The target is an SsgA family sporulation/cell division regulator from Streptomyces.

Target sequence: MSVVEQYTRAHIVTDAEDDPDAVRVVLRYDPDADPLSVQVGLPGPAEWTFSRSLLEDGLRAPAESGDVRVWPCGRVQAVLEFHSPEGVDVVQFDVKSLTRFLLRTYTAEPVRN

Starting minibinder: SRAREAILKAIETGDADVIYKELLRQYVRDLRAAGGSPEEYRAVSKRYRKYIAEVNKLFARQPPPEAAEKFRAWFLQQ

Here is the predicted structure of the unmutated complex.
Amino acid sequence: MSVVEQYTRAHIVTDAEDDPDAVRVVLRYDPDADPLSVQVGLPGPAEWTFSRSLLEDGLRAPAESGDVRVWPCGRVQAVLEFHSPEGVDVVQFDVKSLTRFLLRTYTAEPVRN
Amino acid sequence: SRAREAILKAIETGDADVIYKELLRQYVRDLRAAGGSPEEYRAVSKRYRKYIAEVNKLFARQPPPEAAEKFRAWFLQQ
């Protein structure tokens, strides 16, 4: 089985003055379905698919494609934005968690893609 | 404005993590105030990405107190 799933803690950014509780987010890569894309599962029914290259680029400097934006927020954190008609989910991740996920996807790639 | 005052207060701490947290909090507040308008979402996003990019740059190049003071000076001109 070549599907990569990684559960990680992230923080959904709100306008509240207190620190939000961490939420569990699923990072997913299915090279048999699409070796160029990754998926982010937020709490609730929302699942977002976007290019792995967007995630890679966004960890270095602000990048966007379609409804997904990725940008660094300091040296150890990054922000992912998910834009829908209902609004914007702004989610803060540790860079280490995103980097670990990316490294796992590289070892799961098909030999001849 | 309320966002401006909150951000300036965060800058006074000299702590990059406090500044990032406040900028993100005000970003979400302004996104909600935009009320689903795509053009306003784009404008708010562009503004706060510029703020975050400047913080990233300044705190990478000098110690926290100096970076915070330079960010304050830059921010007051926005």

All structures and outcomes here come from comparing computed models of the complex, not from measurement.

The first design combines Tyr27Met and Arg32Lys in helix 2, and it comes out far ahead in the prediction. Methionine gives up the tyrosine's hydrogen bond to target Glu81 but still lies against that residue and Trp71, while binder Ser45 gains a hydrogen bond to Glu81. Lysine keeps the salt bridge to target Asp15 and also rests against it. Either substitution could be responsible, and both are carried forward in the parent, the best design so far.

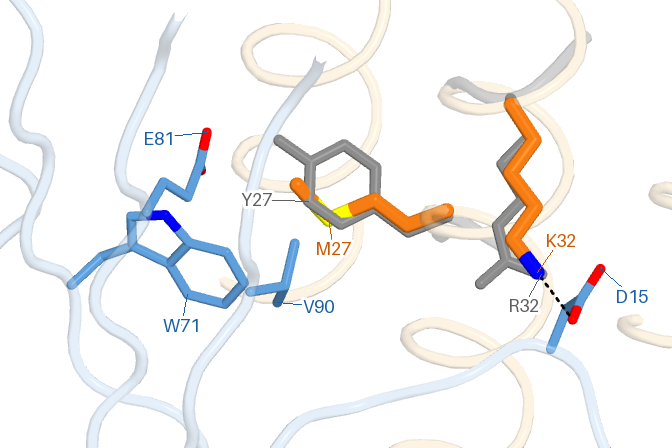
Tyr27Met and Arg32Lys, with old side chains in gray, new ones in orange, and target Asp15, Trp71, Glu81 and Val90 in blue. Each close-up shows one of several predicted models, with close polar atoms joined by dashes; a bond that most other predictions lack is treated as absent in the text.

With Tyr20Asp, in helix 2, predicted binding is weaker than the parent's. The tyrosine covers Cys73 and Gly74 in a target loop, whereas aspartate reaches only Cys73, and binder Asn56 loses its hydrogen bond to the backbone of target Pro72. The ring probably helps seat the binder against this loop.

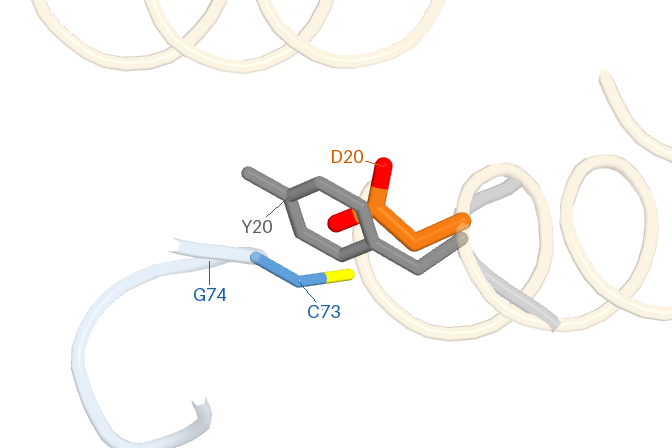
Tyr20Asp beside target Cys73 and Gly74.

Pairing Tyr20Arg with Arg25Lys makes the design less likely to bind, by the model. Arg20 still spans target Cys73 and Gly74, though without an aromatic ring. Further along helix 2, Lys25 keeps target Asp15 but loses Ala16. The cost could lie at either position.

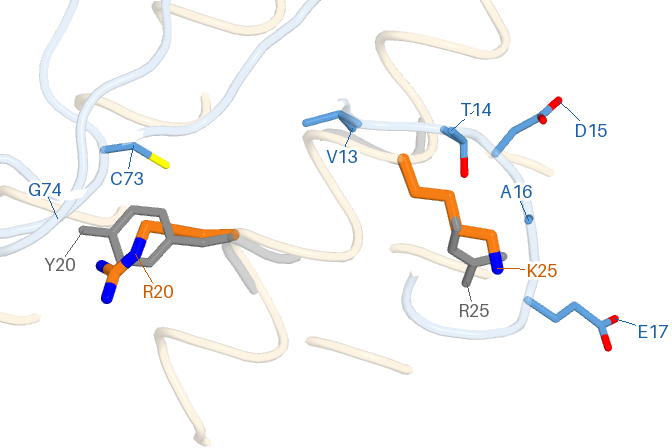
Tyr20Arg and Arg25Lys with target Val13 through Glu17, Cys73 and Gly74.

Leu31Ala, in helix 2, falls far behind the parent in the prediction. Leucine sits against Val88 on a target strand, and alanine is too short to make any lasting contact. Since this substitution stands alone, the lost hydrophobic contact is the likely cause.

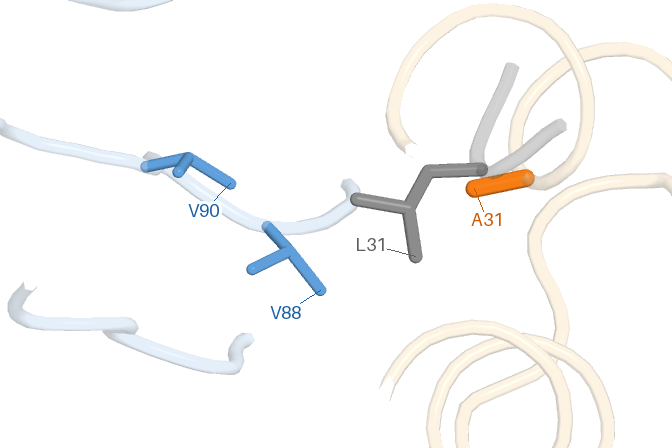
Leu31Ala near target Val88 and Val90.

Predicted binding is much weaker when Leu31Lys is combined with Tyr41Gln in helix 3. Lysine still touches target Val88 and forms a salt bridge with Glu81, but it brings a positive charge near target Arg69. Glutamine only grazes Val88, where the tyrosine covers both Gly87 and Val88. This patch seems to suit large, mostly nonpolar side chains.

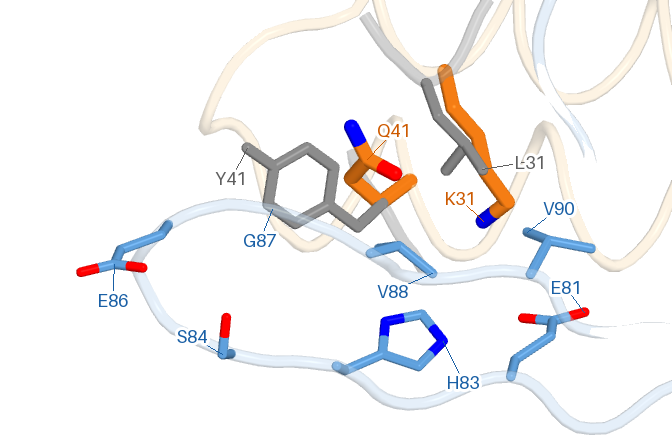
Leu31Lys and Tyr41Gln among target residues including Glu81, His83, Gly87 and Val88.

Lys32Arg with Arg42Pro leaves predicted binding about the same, so the parent stays. Arg32 preserves the salt bridge to target Asp15. In helix 3, proline removes a positive charge beside target Arg69 and hardly contacts it, while binder Pro38 and Tyr41 pick up contacts with target Pro85. The two substitutions may each be neutral, or they may cancel.

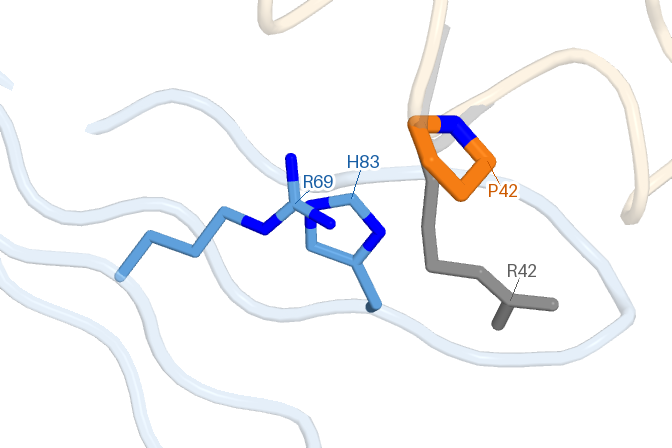
Arg42Pro beside target Arg69 and His83.

A design carrying Leu24Tyr and Met27Lys is far less likely to bind, by the model. In the parent, these helix 2 residues both touch target Trp71, and Leu24 also meets Val13 and Val79. The variant cannot be placed reliably on the target, so there are no new contacts to read. Added bulk and charge on a hydrophobic surface are a plausible cause.

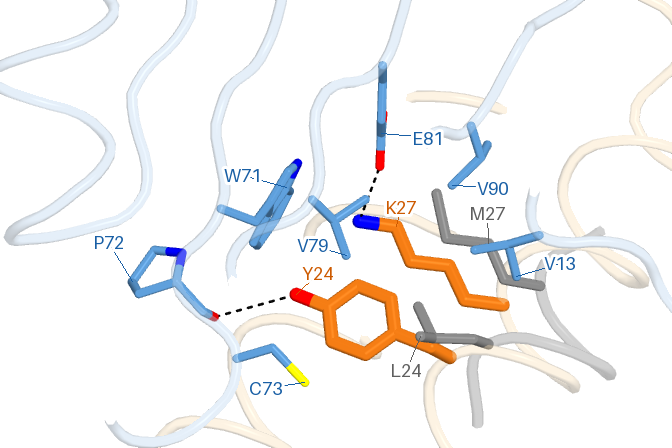
Leu24Tyr and Met27Lys with target residues including Val13, Trp71, Val79 and Glu81.

Arg42Asp comes out ahead in the prediction. The parent's arginine lies against target Arg69, putting two positive charges together, and aspartate turns that pairing into a salt bridge. The gain apparently outweighs having the negative charge of target Glu64 nearby. This design becomes the parent, with Asp42 joining Met27 and Lys32.

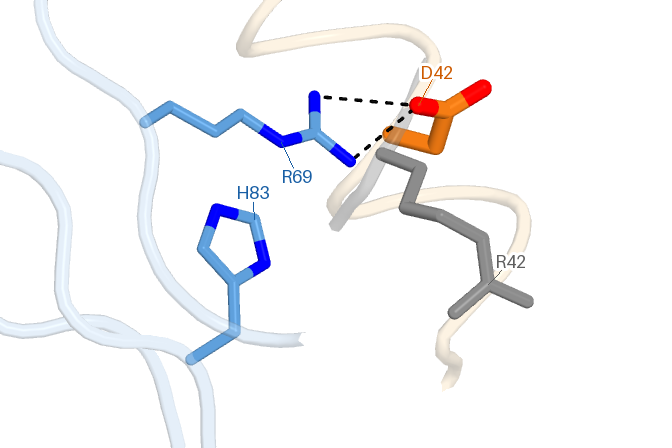
Arg42Asp beside target Arg69 and His83.

Leu24Arg together with Ile52Tyr makes predicted binding much weaker. The parent's Leu24 contacts target Val13, Trp71 and Val79, while its Ile52, in helix 3, rests on Trp71 and Cys73. No dependable arrangement of the complex emerges for the variant. A charge at 24 or a bulky ring at 52 may disrupt the fit around Trp71.

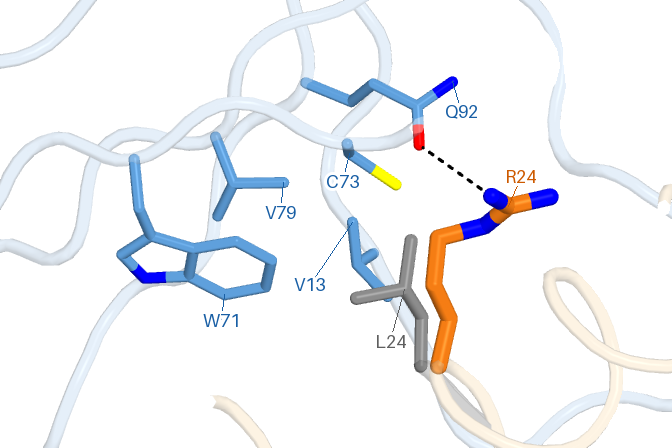
Leu24Arg with target Val13, Trp71, Cys73, Val79 and Gln92.

The prediction puts Leu24Tyr plus Arg49Lys far behind the parent. Tyrosine keeps target Val79 and reaches Val90 but leaves Val13 and Trp71, and binder Met27 and Leu31 lose their usual contacts, suggesting that helix 2 is displaced. In helix 3, Lys49 forms a salt bridge with target Glu81 in place of Glu64 and no longer touches Pro62. Both substitutions may contribute.

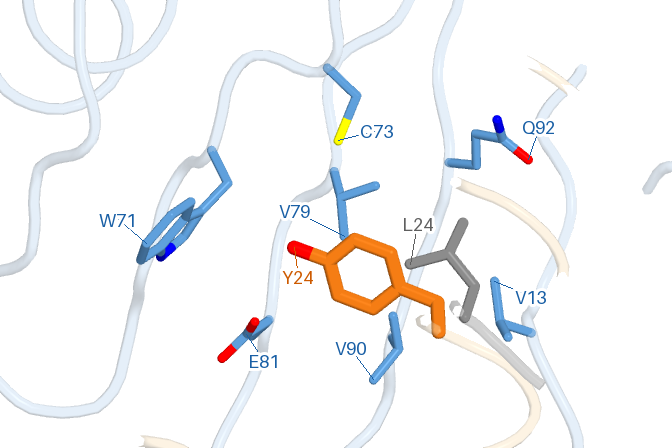
Leu24Tyr among target residues including Val13, Trp71, Val79 and Val90.

Arg49Phe alone is much less likely to bind, by the model. Phenylalanine lies against target Pro62 and Trp71 as arginine does, and it removes a like charge near Arg69, but it cannot form the salt bridge to Glu64. That points to the charge pair as a major part of what Arg49 supplies.

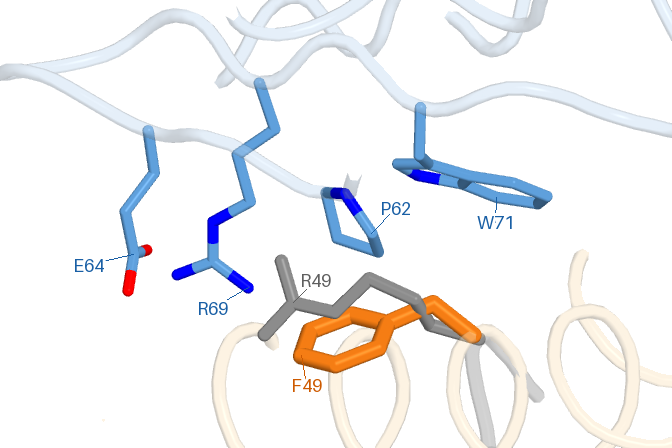
Arg49Phe with target Pro62, Glu64, Arg69 and Trp71.

Met27Leu and Ile52Val together come out level with the parent in the prediction and are not kept. Leucine stays on target Trp71 while trading Glu81 for Val90, and valine retains both Trp71 and Cys73. These positions appear to tolerate modest changes of shape among nonpolar, nonaromatic side chains.

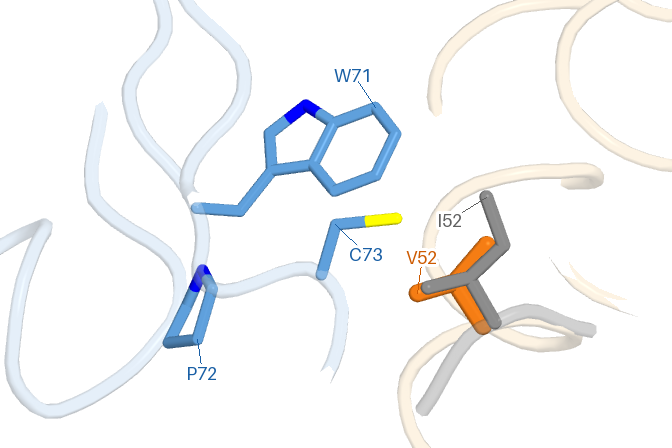
Ile52Val beside target Trp71, Pro72 and Cys73.

Predicted binding is essentially unchanged by Asp42Glu with Tyr48Phe, both in helix 3, and the parent stands. Glutamate makes the same salt bridge to target Arg69, so either acid seems to serve. Neither ring at position 48 has a lasting contact with the target.

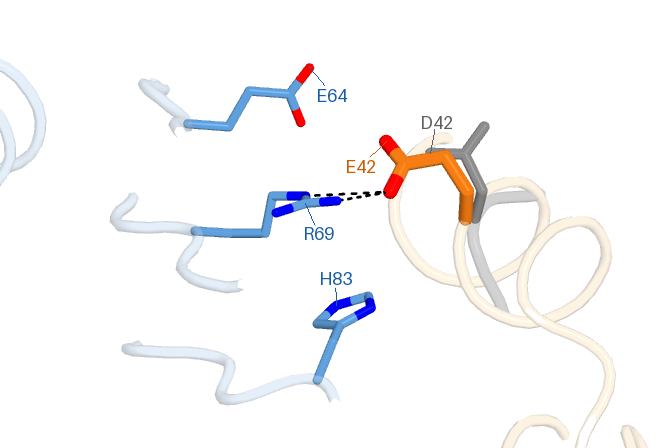
Asp42Glu near target Glu64, Arg69 and His83.

With Arg25Leu and Lys32Tyr, the design drops far behind in the prediction. Arg25 runs along target Asp15, Ala16 and Glu17 and donates a hydrogen bond to the Asp15 backbone, whereas leucine merely touches Asp15. Tyr32 loses the salt bridge and finds no steady partner. Binder Arg29 takes up a backbone hydrogen bond to Asp15, but that apparently cannot make up for two positive charges removed beside an acidic loop.

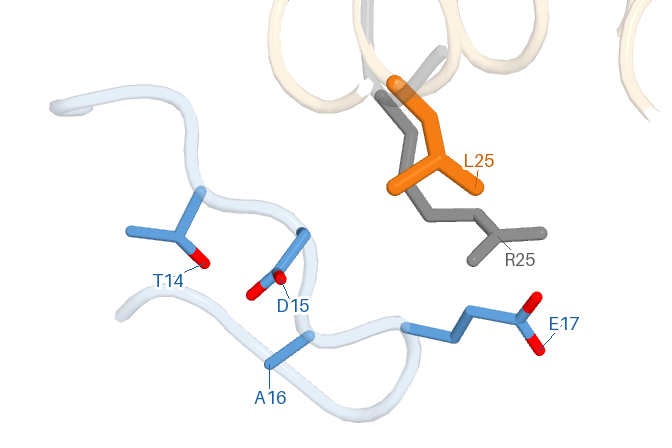
Arg25Leu with target Thr14, Asp15, Ala16 and Glu17.

Tyr20Thr and Arg29Phe, both in helix 2, give weaker predicted binding. Phenylalanine makes fuller contact with target Asp15 than arginine does, but threonine loses Gly74 and only brushes Cys73. As with Tyr20Asp, binder Asn56 loses its bond to target Pro72, which makes position 20 the likelier cause, though this pair does not isolate it.

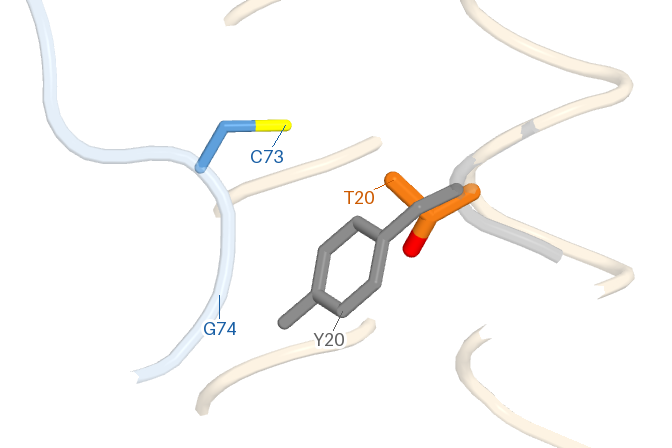
Tyr20Thr beside target Cys73 and Gly74.

By the model, Arg29Ser with Asp42Trp is less likely to bind than the parent. Position 29 scarcely reaches target Asp15 with either side chain. Tryptophan leans on target Arg69 but cannot pair with its charge, so the missing salt bridge is the more probable explanation.

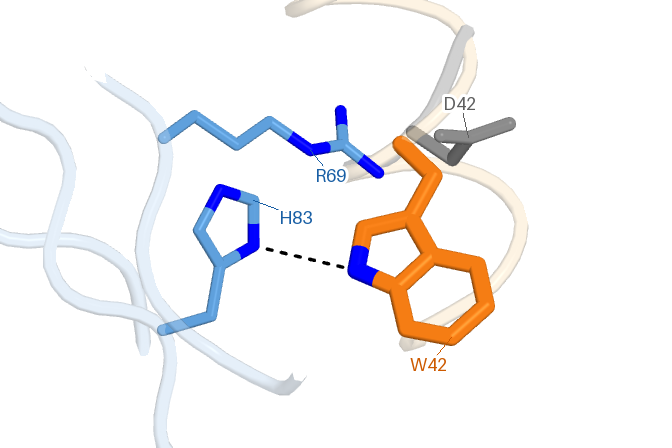
Asp42Trp beside target Arg69 and His83.

Arg49Asp comes out far behind in the prediction. Aspartate gains a salt bridge to target Arg69 but gives up the one to Glu64, along with the contacts on Pro62 and Trp71. Taken with Arg49Phe, this suggests that the position needs both reach and positive charge, even though the same charge reversal is favored at position 42.

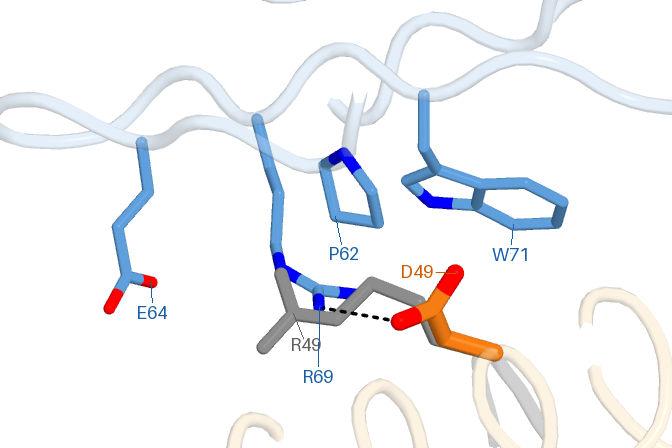
Arg49Asp with target Pro62, Glu64, Arg69 and Trp71.

The best design overall carries Tyr27Met, Arg32Lys and Arg42Asp. Its predicted binding is much stronger than that of the starting design, and its interface is modelled with confidence.

Final sequence: SRAREAILKAIETGDADVIYKELLRQMVRDLKAAGGSPEEYDAVSKRYRKYIAEVNKLFARQPPPEAAEKFRAWFLQQ

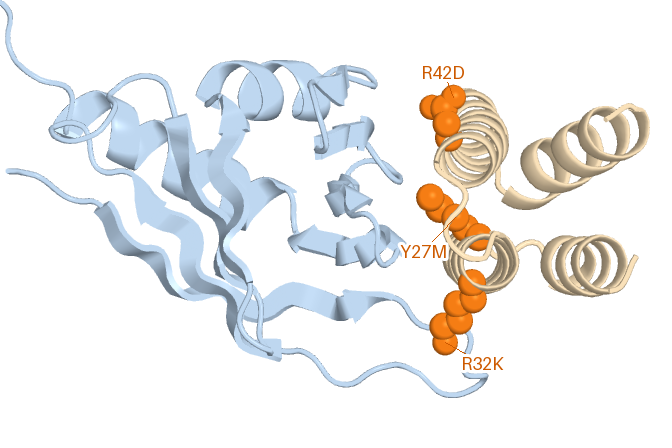
The whole final complex, with the target in pale blue, the binder in pale orange, and the side chains of Met27, Lys32 and Asp42 as orange spheres.

Against this target, the predictions favor a nonpolar center laid across the strands. Binder Leu24, Met27 and Ile52 gather around target Trp71, binder Val28 meets Val13 and Val90, and binder Leu31 and Tyr41 cover Val88. Leucine at 27 with valine at 52 does about as well. At the target's Pro72 to Gly74 loop, the preferred arrangement is a tyrosine at binder position 20, alongside hydrogen bonds from Asn56 to the target backbone.

Around that center, the predictions favor charges matched to their local partners: binder Arg25 and a basic residue at 32 for the acidic loop around target Asp15, an acid at 42 for target Arg69, and arginine at 49 for target Glu64. They argue against shrinking Leu31, replacing Tyr20 or removing the positive charge at 49. On the evidence of paired substitutions, they also disfavor bulky or charged residues at 24, polar replacements over target Val88, and taking the charge from both 25 and 32.